Interviewer: The target is an HNH domain-containing protein from an unclassified member of the Caudoviricetes, the tailed phages, and the chain shown may be only one domain of it. Its sequence is: MGKKRRHTRVPPKPKSYSRALPGQCRFCAKPIFKNGFIHKRAQWHPMCALTWTIMNSPKDARRFVFIRDHGICAHCNYDCSPQGPDHARQIVQKLMQGFEVRKLGNWQLDHIVPLFAAQGNPDMWKLPNMQTLCEKCHVKKSKQDNETYSEFLCS
The binder is a 69-residue minibinder, which starts as: MKNLTGESLVNRVEETVDEIQELDDDVSPEEKARLIAMAYIAAYEIGEEYLKEDPAFKEWRDEFLEHLR

The two are predicted to dock like this:
């Protein structure tokens, strides 16, 4: 096995991103249909757009992780979500101001296999490789990752 | 909204996705993908707050959450 000289934290782009024809999805290359017909102006199947966005936008990925995990730490079950009257107030503000303003609680989006060990595998940027950790568990897990995946670290 | 239903919310999401796909070419493909994702998040959050027990919303939600596994 060859020694890895550096790692990348940039997700790989699918080949279809640049090569999709009108009506083909930029993520999966397959045709996009509306009411049984090819939708020539469309560039994404909706679920492919979500996957692309999760892979390429950490800010937006955090929102999807919260929808799945509700701010509950995967290692210790501590509830890191927003709590009490401020939570209810934040929901009302989102409806009035849009969802870009809302905070999701005090937790870290952690990659189960750290990105420095991803070796270009696109699955490492997808939701199954993401978990919610409280700050304490995140610090502990990060130290364990440095030991477990030390061959991928740059000195 | 007096007539907000799970069916109307789901239809609005589908219409919004179509509108995003039809945006002018100076909206990048990356921005279109992000706007589609934001529409799904908004629909999920509106539905969970106001339509939690609505059967049409619950069906849409279960499909959406299945994709997030």
């Amino acid at each position: 096995m060859g020694k890895k000289r550096r790692h990348t934290r940039v997700p790989p782009k699918p080949k279809s991103y640049s090569r999709a024809l009108p009506g083909q999805c930029r993520f999966c290359a397959k045709p996009i249909f509306k009411n049984g017909f090819i939708h020539k102006r469309a560039q994404w199947h909706p679920m492919c757009a979500l996957t692309w966005t999760i892979m390429n936008s950490p800010k937006d990925a955090r929102r999807f992780v919260f929808i799945r995990d509700h701010g509950i730490c995967a290692h210790c079950n501590y509830d890191c979500s927003p709590q009490g009257p401020d939570h209810a107030r934040q929901i009302v503000q989102k409806l009035m101001q849009g969802f870009e303003v809302r905070k999701l609680g005090n937790w870290q989006l952690d990659h189960i296999v750290p990105l420095f060990a991803a070796q270009g595998n696109p699955d490492m940027w997808k939701l199954p490789n993401m978990q919610t950790l409280c700050e304490k568990c995140h610090v502990k897990k990060s130290k364990q990752d440095n030991e477990t995946y030390s061959e991928f670290l740059c000195s | 909204m007096k007539n907000l239903t799970g069916e109307s919310l789901v239809n609005r999401v589908e219409e919004t996705v179509d509108e995003i796909q039809e945006l002018d070419d100076d909206v990048s493909p990356e921005e279109k993908a992000r706007l589609i994702a934001m529409a799904y998040i908004a629909a999920y959050e509106i539905g969970e707050e106001y339509l939690k027990e609505d059967p049409a919303f619950k069906e849409w939600r279960d499909e959406f959450l299945e994709h997030l596994r």
What does the site on the target look like?

Designer: It is mostly a greasy surface built from helices. The target's Trp44, Pro46, Met47, Leu50, Trp52, Phe64 and Ile67 form its core, with Ile91, Val92 and Leu95 alongside. Charge sits around it: Lys34, Arg41, Arg63 and Arg89 are positive, and Asp60 is negative. The binder's helix 2 lies across the greasy part, helix 1 faces Lys34 and Arg41, and helix 3 reaches Met47, Phe64 and Leu127.

Interviewer: How firm is all this?

Designer: Structures and binding effects here are inferred by computation; none of them is an experimental observation.

Interviewer: The first mutant pairs L23F, in the loop after helix 1, with R69L, at the binder's C-terminal end. What happens?

Designer: Predicted binding is about unchanged, so the parent stays as it is. Residue 23 meets the target's Arg41 through a backbone hydrogen bond, which Phe23 keeps. Residue 69 only grazes the target's Pro128, as arginine or as leucine. Neither side chain does much at the interface, which probably explains the flat result.

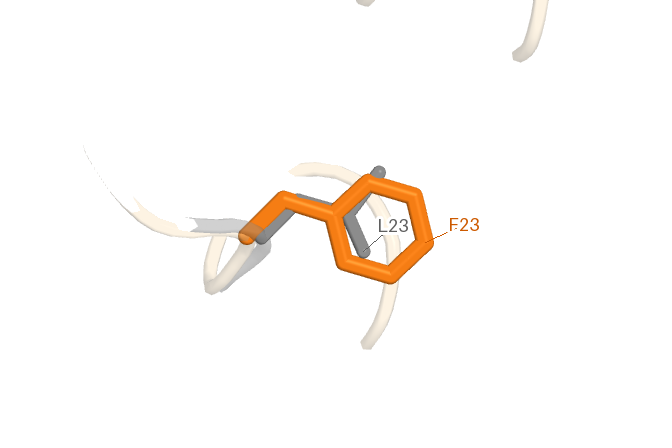
Close-up of L23F, with the old side chain in gray and the new one in orange; no target residue, which would be blue, is close enough to be drawn. Each close-up shows one of several predicted models, with close polar atoms joined by dashes; the discussion ignores those that don't recur across predictions.

Interviewer: Next, E22K in helix 1 comes together with I41A in helix 2.

Designer: This mutant is predicted to bind more weakly, and the parent is kept. Glu22 hydrogen-bonds to the target's His39 and forms a salt bridge with its Arg41. Lys22 still touches Arg41 but has neither bond. Meanwhile Ala41 keeps Phe64 of the target and loses Arg63. Putting a positive lysine beside a positive arginine is a likely part of the cost, though the two mutations can't be separated.

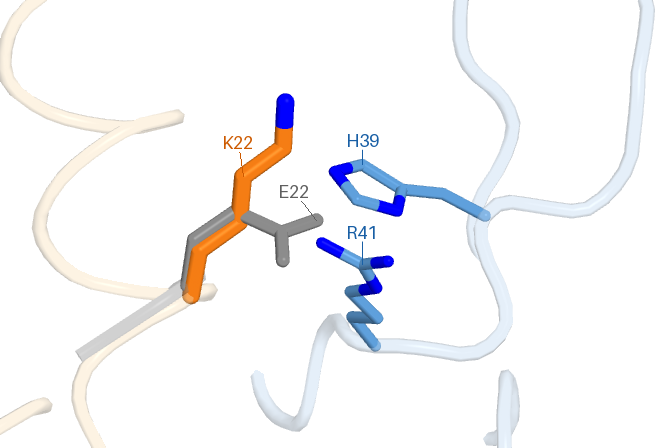
Close-up of E22K beside the target's His39 and Arg41.

Interviewer: E30W replaces an acid near the start of helix 2 with a large aromatic. Does it matter?

Designer: Hardly: the mutant is predicted to bind about as well as the parent, which doesn't change. Glu30 hydrogen-bonds to the target's Tyr17 and lies against Tyr17 and Trp52. Trp30 keeps Trp52, adds Asn56, and still reaches Tyr17 through a backbone hydrogen bond. Perhaps the added aromatic surface makes up for the lost polar contact.

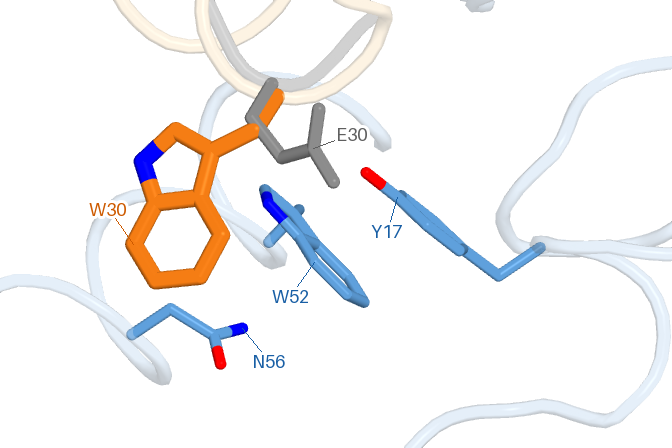
Close-up of E30W with the target's Tyr17, Trp52 and Asn56.

Interviewer: And R69K, back at the C-terminal end?

Designer: No real change is predicted, and the parent stands. Arg69 brushes the target's Pro128; Lys69 brushes Pro128 and Arg68. The swap keeps the positive charge at a spot with little contact, so a flat result is unsurprising.

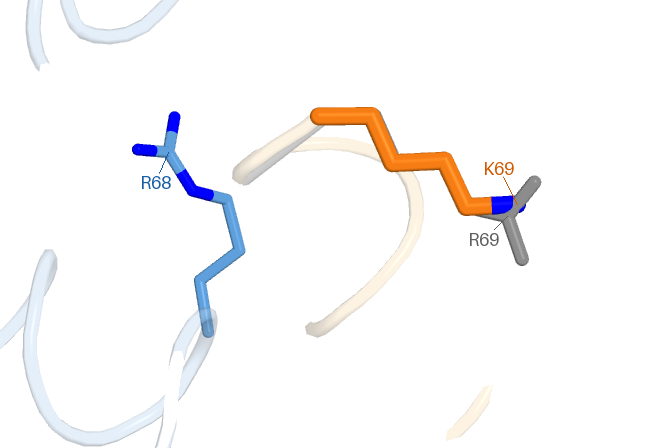
Close-up of R69K near the target's Arg68.

Interviewer: A37L and I41A fall one turn apart on helix 2. How does that pair do?

Designer: It is predicted to bind far more weakly, so neither mutation is carried forward. Ala37 sits against the target's Leu50, Thr53 and Phe64; Leu37 keeps all three and adds Asp60. Ala41 still touches Arg63 and Phe64. Elsewhere, the binder's Phe64 and Leu68 both lose the target's Ile67. The local contacts don't account for so large a drop, and the pair doesn't show which mutation causes it.

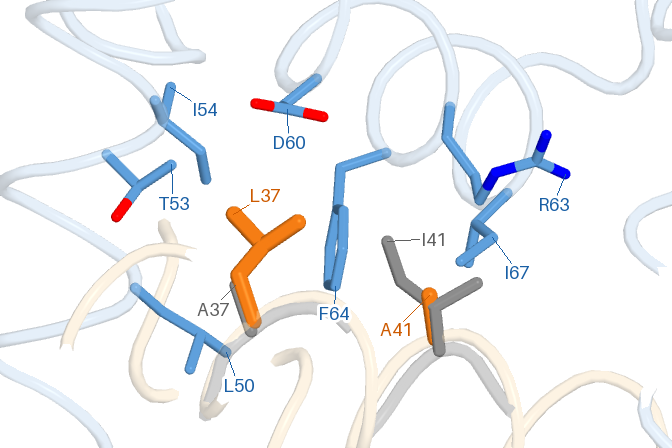
Close-up of A37L and I41A with the target's Leu50, Thr53, Asp60, Arg63, Phe64 and Ile67.

Interviewer: A33I puts a bulkier side chain in the middle of the helix 2 contact. What is the verdict?

Designer: Much weaker predicted binding, and the parent remains. Ala33 nestles among the target's Trp44, Ala49 and Trp52, while its backbone hydrogen-bonds to Thr53. Ile33 touches the same three residues but loses that bond. Nearby, Glu30 loses Trp52, and Ala37 loses Leu50 and Phe64. The likely reason is size: isoleucine seems too big for this close fit.

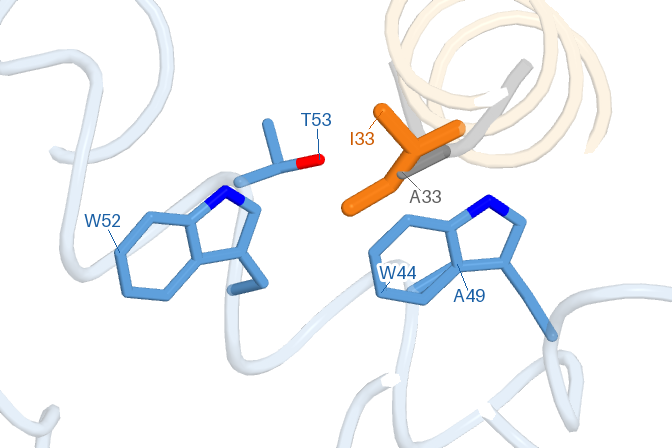
Close-up of A33I among the target's Trp44, Ala49, Trp52 and Thr53.

Interviewer: Now helix 3, where H67F swaps histidine for phenylalanine.

Designer: The mutant is predicted to bind more tightly and becomes the parent, so Phe67 is carried forward. His67 hydrogen-bonds to Thr51 and to the backbone of Met47, and also lies against Met47. Phe67 gives up both hydrogen bonds but covers Met47 and Leu50. A nonpolar ring probably suits these greasy neighbors better than histidine does.

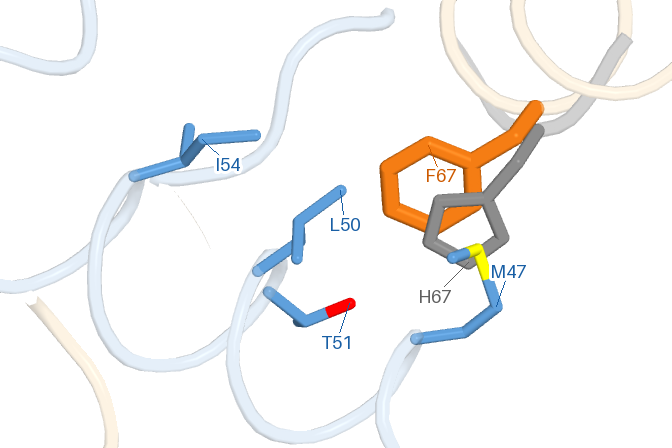
Close-up of H67F with the target's Met47, Leu50 and Thr51.

Interviewer: With Phe67 in place, L68P changes the very next residue.

Designer: Predicted binding becomes far weaker, and the parent keeps Leu68. That leucine fills in against the target's Phe64, Ile67 and Leu127. Pro68 loses Phe64 and Ile67, leaving only light contact with Leu127 and Pro128. Proline tends to disrupt helices, which may be why the end of helix 3 no longer sits well.

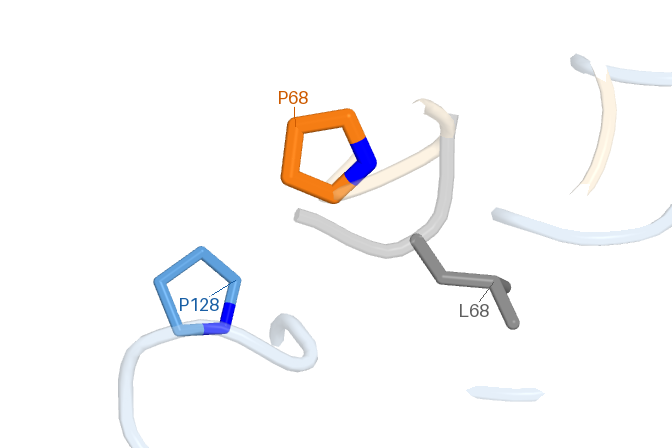
Close-up of L68P near the target's Pro128, with the old binder laid onto the new pose.

Interviewer: A33N returns to position 33, this time with a small polar side chain.

Designer: It is predicted to bind more weakly, and Ala33 stays in the parent. Asn33 still touches the target's Trp44, Ala49 and Trp52, and it even hydrogen-bonds to Thr53 and to the backbone of Ala49. What goes is the backbone bond to Thr53, along with Glu30's contact with Trp52. Added hydrogen bonds don't rescue it, perhaps because a polar group is costly to bury between tryptophans.

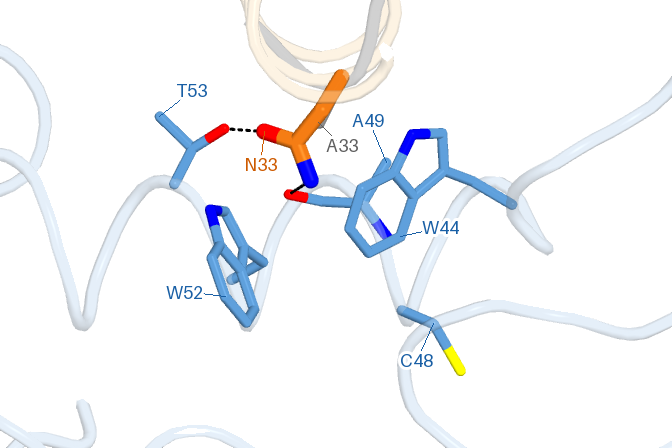
Close-up of A33N with the target's Trp44, Ala49, Trp52 and Thr53.

Interviewer: E45Y, further along helix 2, trades a charge for an aromatic ring. Which way does that go?

Designer: Toward tighter predicted binding, so this mutant is the new parent, carrying Tyr45 as well as Phe67. In the previous parent, Glu45 forms a salt bridge with the target's Arg63. Tyr45 drops it and lies against Ile67, Ile91 and Val92 instead. Greasy contact seems to be worth more here than the salt bridge.

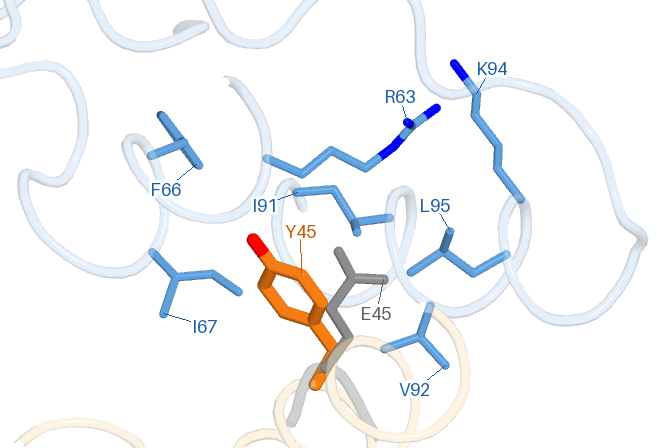
Close-up of E45Y with the target's Arg63, Ile67, Ile91 and Val92.

Interviewer: A37M tests position 37 without a partner mutation.

Designer: The prediction is weaker binding, and the parent keeps Ala37. Met37 holds on to the target's Thr53 and Phe64 and gains Asp60, but loses Leu50. Next door, Ala33 loses its backbone hydrogen bond to Thr53. A longer side chain probably crowds this part of the helix.

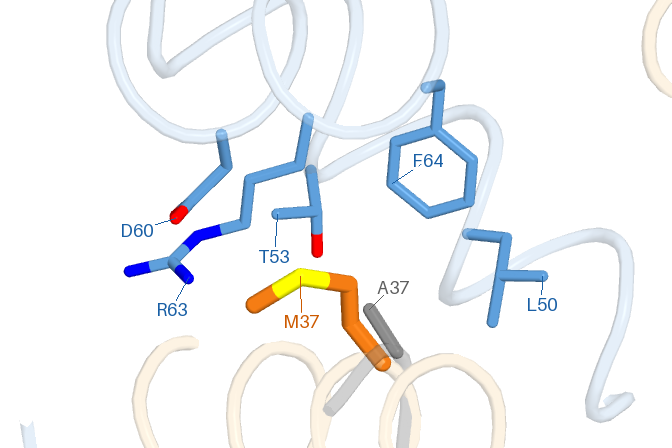
Close-up of A37M with the target's Leu50, Thr53, Asp60 and Phe64.

Interviewer: A37P and Y40H then arrive together.

Designer: That mutant, too, is predicted to bind more weakly, and the parent is unchanged. Pro37 keeps the target's Leu50, Thr53 and Phe64 and adds Ala49. His40 keeps only Met47, where Tyr40 also covers Pro46 and Leu50. The smaller, more polar histidine may explain some of the loss, but the proline could contribute as well.

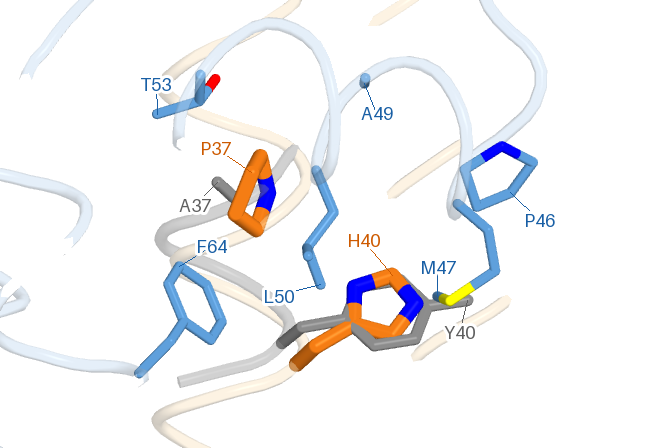
Close-up of A37P and Y40H with the target's Pro46, Met47, Ala49, Leu50, Thr53 and Phe64.

Interviewer: Another pair: Q21I in helix 1 and Y40F in helix 2.

Designer: Binding is predicted to weaken, so neither is kept. Gln21 touches the target's Ala42 and hydrogen-bonds to the backbones of Gln43 and Trp44. Ile21 can't make those bonds, though it gains His39 and Arg41. Phe40 keeps all of Tyr40's neighbors: Pro46, Met47 and Leu50. The lost hydrogen bonds at position 21 are the more visible change, but the blame can't be assigned for certain.

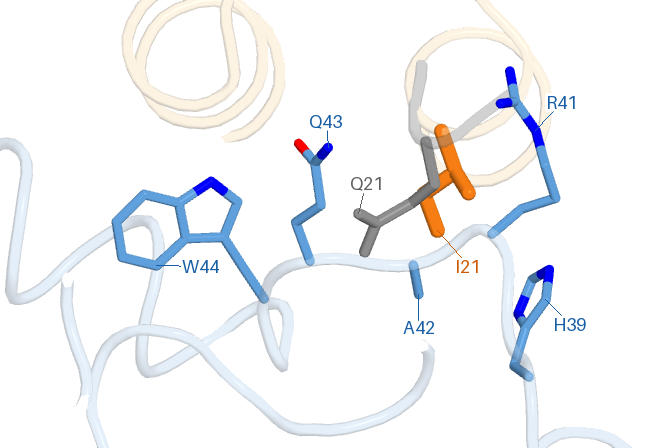
Close-up of Q21I with the target's His39, Arg41, Ala42, Gln43 and Trp44.

Interviewer: Y45V revisits position 45 with a smaller, nonaromatic side chain.

Designer: It comes out level with the parent in predicted binding, and Tyr45 stays. Tyr45 lies against the target's Ile67, Ile91 and Val92, whereas Val45 meets Val92, Leu95 and Met96. Both are largely nonpolar contacts, which suggests that this spot doesn't strictly need a ring.

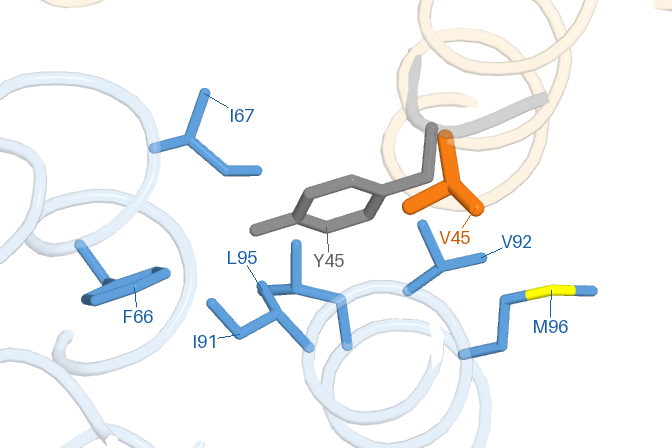
Close-up of Y45V with the target's Ile67, Ile91, Val92, Leu95 and Met96.

Interviewer: I46Y in helix 2 comes with L68D in helix 3.

Designer: A large loss of predicted binding follows, and the parent holds. Residue 46 just grazes the target's Val92 before and after. Asp68 loses Phe64 and Ile67, keeping only slight contact with Thr51, Lys126, Leu127 and Pro128. A charged side chain in place of a greasy one is the likelier problem, though the pair doesn't prove it.

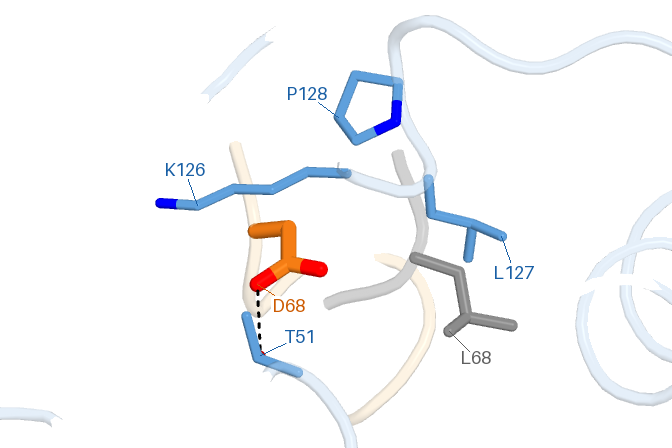
Close-up of L68D with the target's Thr51, Lys126, Leu127 and Pro128, with the old binder laid onto the new pose.

Interviewer: L35E and I41Y, both in helix 2. What do they do?

Designer: Together they are predicted to bind more tightly, and both enter the parent. Residue 35 has no lasting contact with the target in either form. Ile41 touches the target's Arg63, Phe64 and Ile67; Tyr41 keeps those and adds Leu95 and Val101. The binder's Arg34 also gains a salt bridge with Glu100. Tyr41's wider reach is a plausible reason, but a contribution from Glu35 isn't ruled out.

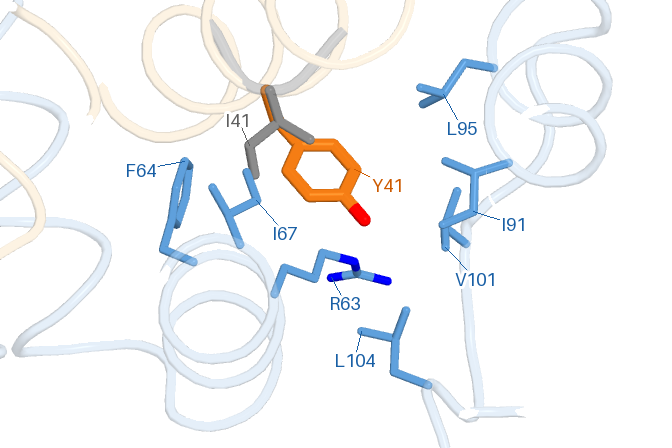
Close-up of I41Y with the target's Arg63, Phe64, Ile67, Leu95 and Val101.

Interviewer: Which design is the overall best?

Designer: That last mutant, which carries L35E, I41Y, E45Y and H67F. It is predicted to bind far more tightly than the starting design. Its sequence is: MKNLTGESLVNRVEETVDEIQELDDDVSPEEKAREIAMAYYAAYYIGEEYLKEDPAFKEWRDEFLEFLR

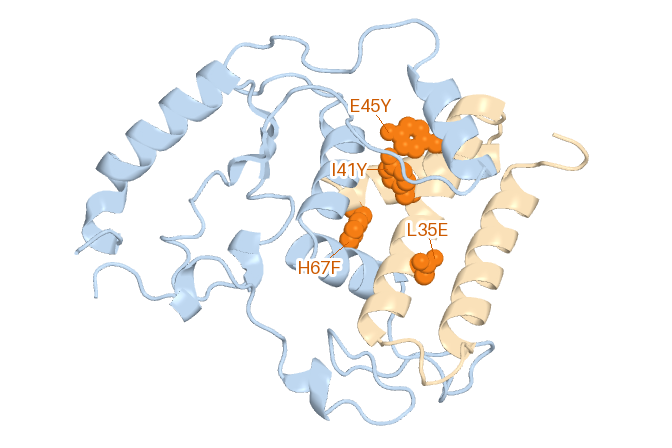
The whole final complex, with the target in pale blue, the binder in pale orange and the side chains that differ from the start as orange spheres.

Interviewer: So what does this target want from a binder?

Designer: The predictions favor a helix that lies close against the greasy surface. Position 33 wants a small, nonpolar alanine: isoleucine and asparagine both lose there. Alanine also looks best at 37, where methionine alone does worse, and leucine and proline fail in pairs.

Around that close fit, broader nonpolar side chains pay off. Phenylalanine at 67 beats histidine. Position 45 favors tyrosine over glutamate, and valine matches tyrosine. Tyrosine at 41 looks good, though it is tested only alongside L35E. Leucine at 68 should stay: proline is very costly there, and aspartate fares badly in a pair.

At the edge, polar matches matter. Glu22 suits the target's Arg41, and Gln21 suits the backbone of Gln43 and Trp44, although the evidence for both comes from paired mutations. Tyr40 is also best left alone, with the same caution. Positions 23, 30 and 69 tolerate the changes tried.

What to avoid, then, is bulk at 33 and probably 37, polar or charged groups facing the greasy core, proline near the end of helix 3, and positive charge beside Arg41.